Q: The target is a protease complex subunit PrcB family protein from Marinobacter: MIHWLRVKGLTASILVIATTLTACAGSRDQGAADGPTARQVTAASQCGFTEPGLLYMDSRQRLEEVTGARGMNLTAMEDHDFTNEHLLLVAAGRKPTGGYGVALDSSRLEGGVLKLTMTLRTPSPDQMVTQALTSPCAVVAVIAEGWETVHVTGPGLPDLSLER

The starting design is an 85-residue minibinder: SDEEKIEELLERVRESLYNGEDPEEVIKDFRERLKEIWDEAKDKERARKIFLKEFAKYKEFIQKKLTQEQFRDFLDVITAIVLNQ

Folding the sequences together gives this model.
């Protein structure tokens, strides 16, 4: 019992204030600076993009405009909260077969640039793949604040950037 | 107005496809003219809303006149110019 160590004769009100502020510092566990700057929401093999590219969506209205105009499936993003995270679609473009996929490896924020490292996985030599054109993409949730430019790099993708 | 320019552009695409013009040339012309409208637009957010409203009127016709791959190319033009800006 540290008690009881509340220092009974000393300004207990001060200790209570300090304690509550320290406990409320649980915000440090939830601060954008302490958490991941991006996470993958979904990926698909048929996104309909013919070239590699980025598509940024900062609101539900923008998401609905994009998915409506392109005829995309909204299910994975249906309940996305845009308050602190926005959406970035990363398209690999047209591929000759199935078996390709886009995946987020890591992210970091550096000097107003949101840097994503992503990989385009290719079919392994012994993999049975669909003999049809595909158009793989991934949707990544990115922090809403702290950047002006996003850069996507990594194995199998061209360098892609978007300024907002 | 941006609304008049956008409607005229989409009507031009419709007429060109209806008259059997080469879809590849129609898409190229569409890209060039849409880019001009967008570069000149003072309020791109408003222009996007207008474009999507008007495009909804022409989408089914244009889709029927293009191959699946040509329609994907057409949508990619829209994505690059309208949806990303």
């Amino acid at each position: 019992m540290i008690h009881w160590l509340r220092v009974k004769g000393l300004t207990a009100s001060i200790l209570v204030i300090a304690t509550t502020l320290t406990a409320c510092a649980g915000s440090r566990d939830q601060g954008a600076a302490d958490g991941p700057t991006a996470r993958q929401v979904t990926a698909a093999s048929q996104c309909g993009f013919t070239e590699p590219g980025l598509l940024y969506m900062d609101s539900r209205q923008r998401l609905e405009e994009v998915t409506g105009a392109r005829g995309m499936n909204l299910t994975a993003m249906e309940d996305h909260d845009f308050t602190n995270e926005h959406l970035l679609l990363v398209a690999a473009g047209r591929k000759p077969t199935g078996g390709y996929g886009v995946a987020l490896d890591s992210s970091r924020l550096e000097g107003g640039v949101l840097k994503l490292t992503m990989t385009l996985r290719t079919p392994s030599p012994d993999q049975m793949v669909t003999q049809a054109l595909t158009s793989p993409c991934a949707v990544v949730a990115v922090i809403a604040e702290g950047w002006e430019t996003v850069h996507v790099t990594g194995p199998g993708l061209p360098d892609l950037s978007l300024e907002r | 107005s941006d609304e008049e320019k956008i409607e005229e552009l989409l009507e031009r695409v419709r007429e060109s496809l209806y008259n059997g013009e080469d879809p590849e040339e129609v898409i190229k012309d569409f890209r060039e003219r849409l880019k001009e409208i967008w570069d000149e637009a003072k309020d791109k957010e408003r222009a996007r809303k207008i474009f999507l409203k008007e495009f909804a009127k022409y989408k089914e016709f244009i889709q029927k006149k293009l191959t699946q791959e040509q329609f994907r190319d057409f949508l990619d033009v829209i994505t690059a110019i309208v949806l990303n800006q």

How does it sit on the target?

A: Its helix 3 lies against target R62, E65, G68 and A69. Helix 4 runs from target R94 past T50 and R70 to V66, and the following loop meets a target strand. All structures and binding outcomes here are computational estimates, not measurements.

Q: Binder L83 rests against target V66, and its backbone hydrogen-bonds to R62. What does L83V do?

A: Predicted binding is much weaker, with no reliable placement of the binder. Valine is shorter and less suited to a helix, so it may fill this spot poorly.

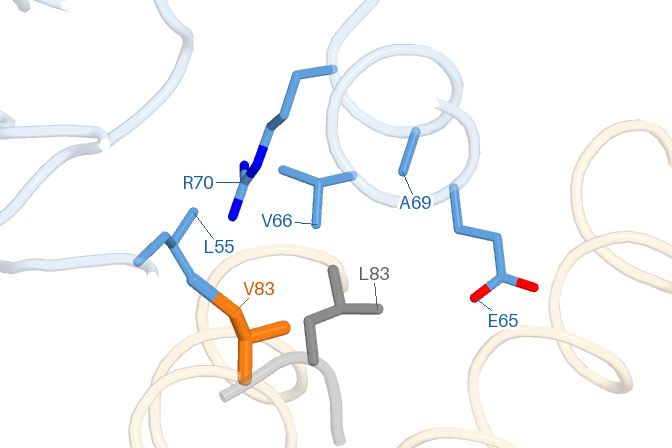
L83V, with the old side chain gray, the new one orange, and target residues including V66 and A69 blue. Only one of the repeated predictions is pictured each time, with dashes for its possible hydrogen bonds; the text goes by what most predictions agree on, which may be fewer bonds.

Q: Binder R48 forms a salt bridge with target E65 and lies against the like-charged R62. What about R48E?

A: It is computed to be highly unfavorable. The pose becomes uncertain, but repulsion from target E65 is a plausible cause.

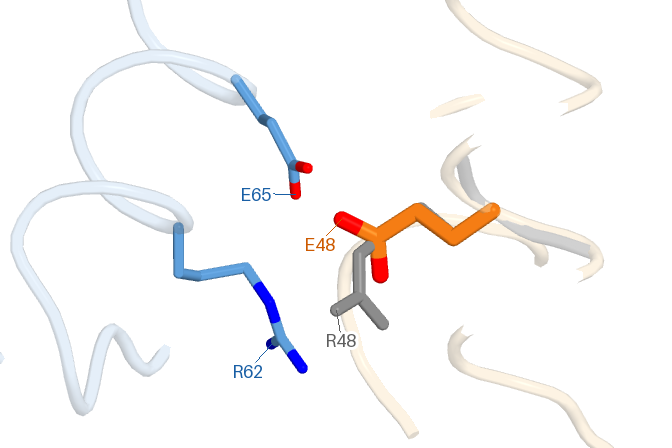
R48E laid onto the earlier pose, beside target R62 and E65.

Q: Binder K59 hydrogen-bonds to the target backbone at G68 and A69. And K59V?

A: It is predicted to weaken binding greatly, and no clear pose emerges. Valine's side chain cannot donate hydrogen bonds, which probably removes an anchor.

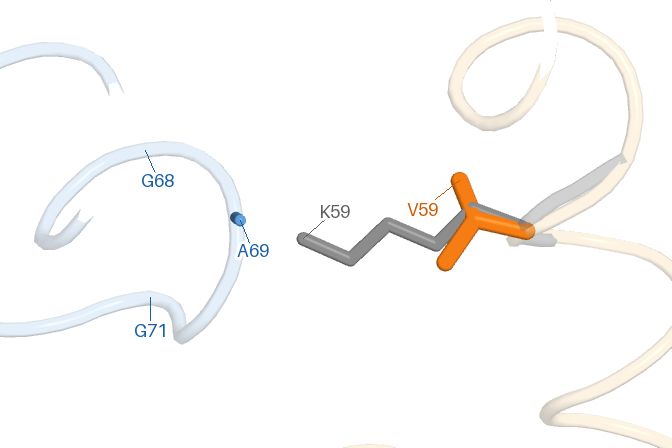
K59V laid onto the earlier pose, near target G68, A69 and G71.

Q: Binder D73 and D76 both hydrogen-bond to target T50, and D76 also forms a salt bridge with target R70. What about D73F+D76P?

A: Predicted binding is far weaker, and the new contacts are uncertain. Proline could distort helix 4 as well as remove the salt bridge, though the pair cannot show which substitution is responsible.

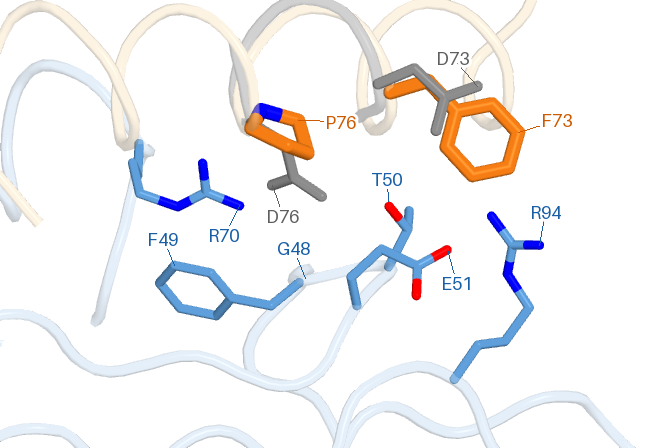
D73F+D76P laid onto the earlier pose, near target T50, R70 and R94.

Q: What does D73K alone do, given that aspartate's bond to target T50?

A: It is computed to be favorable, and this variant replaces the starting design as the template. K73 only grazes target T50, so that hydrogen bond appears dispensable. The contacts do not explain the gain.

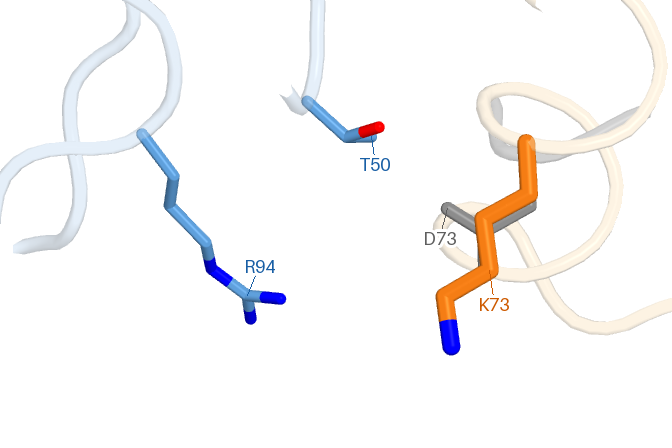
D73K beside target T50 and R94.

Q: Binder K49 brushes target Q61 and E65, while binder R72 rests on target G48. How does K49R+R72Y fare?

A: Predicted binding is stronger, and both substitutions join the template. The contacts stay much the same. Removing a positive charge near target R94 might help, but neither substitution can be credited alone.

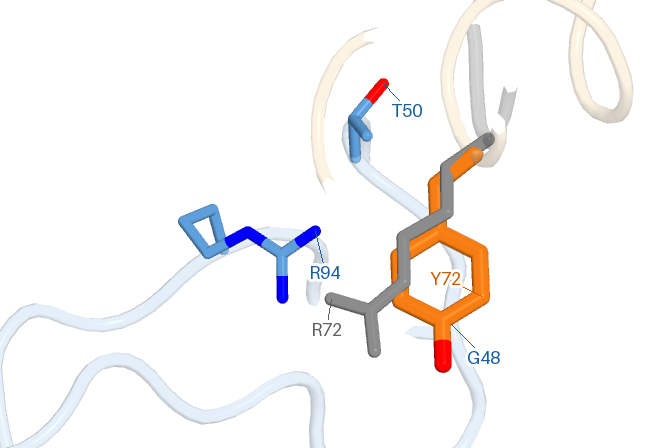
R72Y with target G48, T50 and R94.

Q: Binder Y18, in helix 1, has no consistent target contact. What about Y18E?

A: It is computed to be about neutral, so the template keeps Y18. Glutamate also stays clear of the target, which probably explains the indifference.

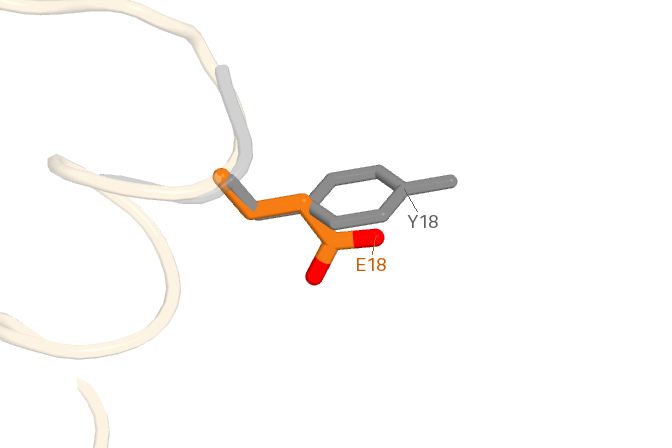
Y18E, with no target residue close enough to be drawn.

Q: Binder L52 lies against target E65, and binder Y72 against target G48. What does L52F+Y72A do?

A: It is predicted to weaken binding sharply. F52 still meets target E65, while A72 only skims target G48, T50 and R70. Binder R48 and L75 gain packing on target E65 and A69, respectively, but binder K59 loses its bond to the A69 backbone. Added bulk at one site or lost bulk at the other may shift the fit.

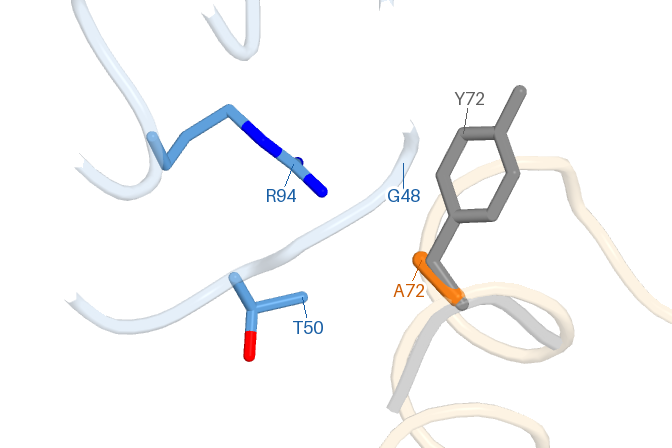
Y72A near target G48, T50 and R94.

Q: Binder L75 leans on target R70 and hydrogen-bonds to it through its own backbone. And L75F?

A: Predicted binding is much weaker, with no dependable pose. The larger, rigid ring may crowd target R70.

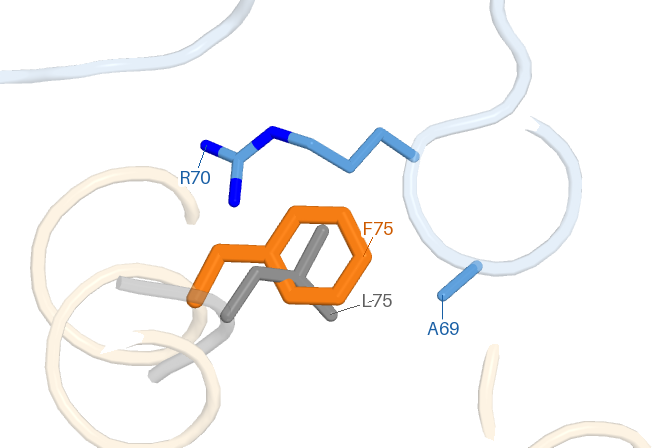
L75F beside target A69 and R70.

Q: Returning to binder K59 and its bonds to the target backbone at G68 and A69, what about K59R?

A: Predicted binding is essentially unchanged, and K59 stays. Arginine bonds only to target A69. Set beside valine, this suggests that a long, positive hydrogen-bond donor is what matters.

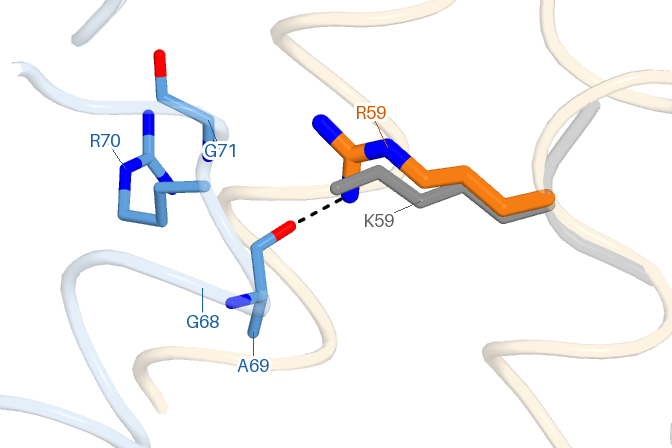
K59R with target G68, A69, R70 and G71.

Q: Binder Q85, at the chain's end, makes glancing contact with target R62. What does Q85D do?

A: It is computed to make little difference, so Q85 remains. Aspartate is just as peripheral and forms no salt bridge with target R62, perhaps because the terminus is mobile.

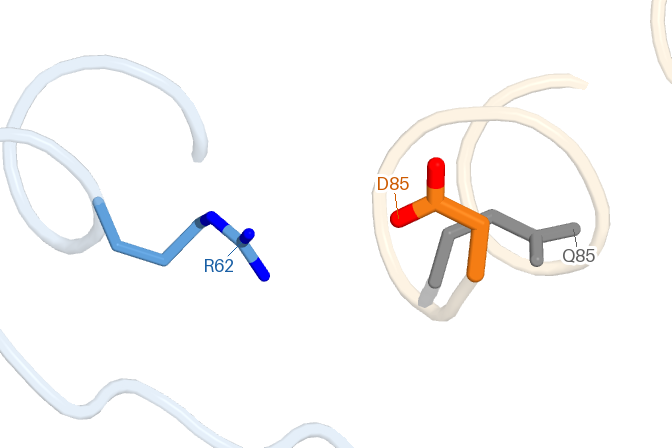
Q85D near target R62.

Q: Binder T79 touches target L55 and hydrogen-bonds to R70. Binder N84 also touches L55 and bonds to the target backbone at L54. What about T79V+N84S?

A: The pair is computed to be very unfavorable, leaving the binder's placement unresolved. Valine lacks threonine's hydroxyl and serine has less reach than asparagine, so either could cost a hydrogen bond.

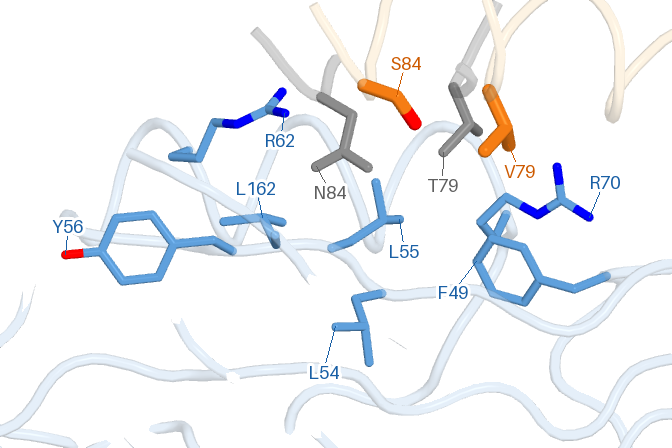
T79V+N84S with target residues including L54, L55, Y56 and R70.

Q: Binder D76 bonds to both the backbone and side chain of target T50, and pairs with R70. How does D76I fare?

A: Predicted binding is far weaker, without a trustworthy pose. Isoleucine can make none of those polar interactions, which suggests they matter quite apart from any distortion by proline.

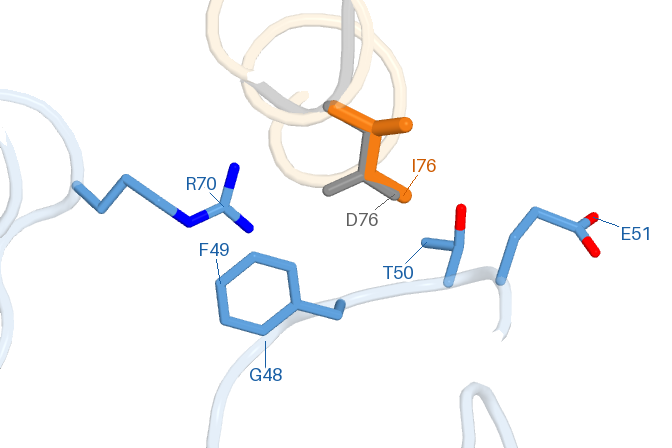
D76I laid onto the earlier pose, near target T50 and R70.

Q: And T79Q, where the binder's threonine meets target L55 and R70?

A: It is predicted to weaken binding greatly, and the new contacts cannot be read reliably. Glutamine can hydrogen-bond but may be too long here, so polarity alone seems insufficient.

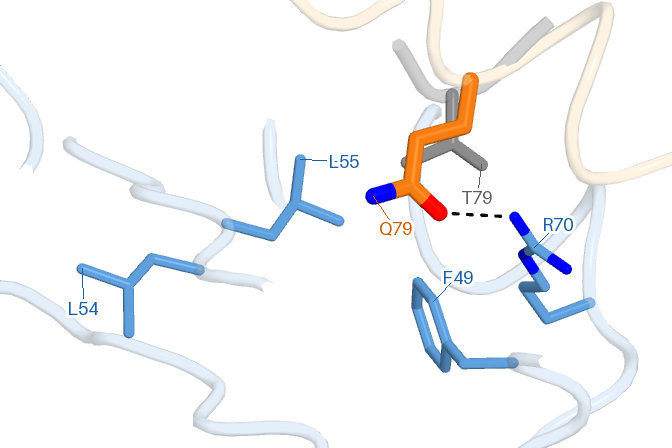
T79Q among target F49, L54, L55 and R70.

Q: Back at binder L83, which contacts target V66 and R62, what does L83F do?

A: Predicted binding is about the same, and the template keeps leucine. The ring spreads across target E65, V66 and A69, while the hydrogen bond to R62 disappears. Considering valine too, this site seems to tolerate a larger hydrophobic side chain better than a smaller one.

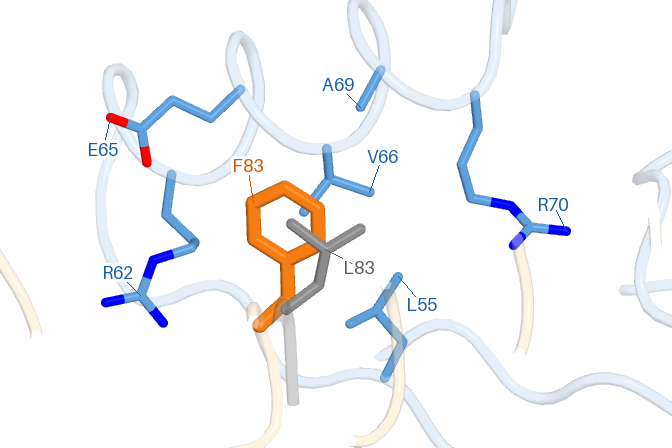
L83F with target residues including R62, E65, V66 and A69.

Q: Binder Y72 sits against target G48. What about Y72N?

A: It is predicted to strengthen binding, and N72 enters the template. Asparagine rests on target G48 just as arginine and tyrosine do, so the contacts leave the gain unexplained. An aromatic ring appears unnecessary.

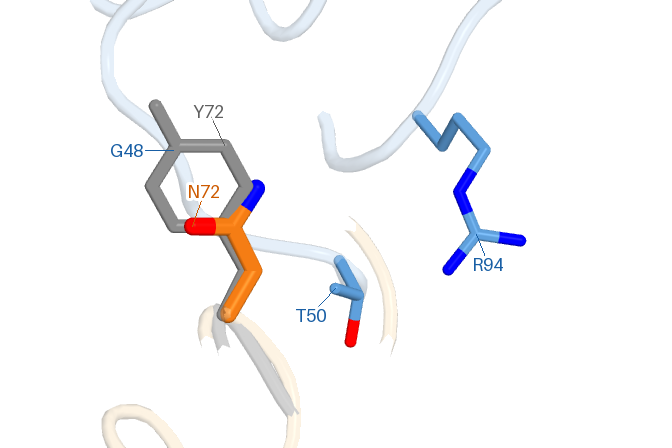
Y72N beside target G48, T50 and R94.

Q: Binder R48 still pairs with target E65, close to R62. And R48K?

A: It is computed to be roughly neutral, so R48 stays. Lysine keeps the salt bridge and lies against target E65, still near R62. Together with R48E, this points to positive charge as the important property.

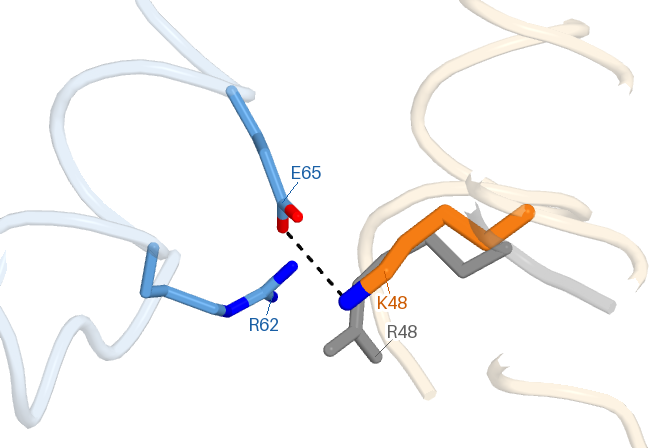
R48K beside target R62 and E65.

Q: Which design comes out best overall?

A: The variant carrying K49R+R72N+D73K, whose predicted binding is far stronger than the starting design's and whose interface is modelled with confidence.

Its sequence is: SDEEKIEELLERVRESLYNGEDPEEVIKDFRERLKEIWDEAKDKERARRIFLKEFAKYKEFIQKKLTQEQFNKFLDVITAIVLNQ

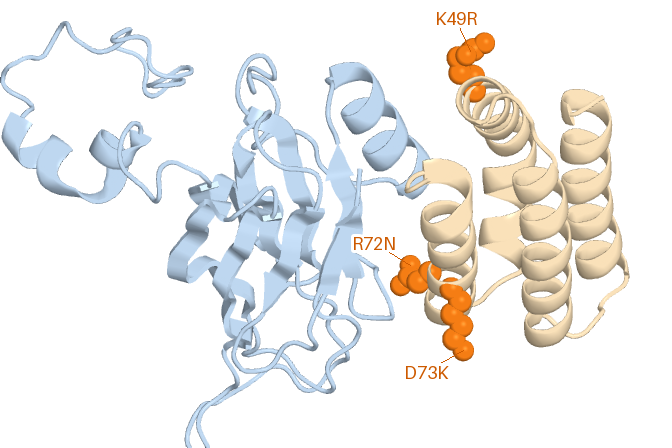
The whole final complex, with the target pale blue, the binder pale orange, and side chains that differ from the start as orange spheres.

Q: What does this target want from a binder?

A: On helix 4, the predictions favor a close fit around target R70: leucine at binder position 75, aspartate at 76 linking target T50 and R70, and a compact threonine at 79. Position 83 suits leucine or phenylalanine against target V66. Binder N84 bonds to the target strand, though its separate contribution is unknown. On helix 3, they favor lysine or arginine at both 48 and 59, facing target E65 and the backbone around A69.

Binder positions 72 and 73 offer room for tuning, with asparagine and lysine preferred among these variants. The predictions argue against negative charge at 48, valine at 59 or 83, a bulky ring at 75, a hydrophobic replacement at 76, and a long side chain at 79.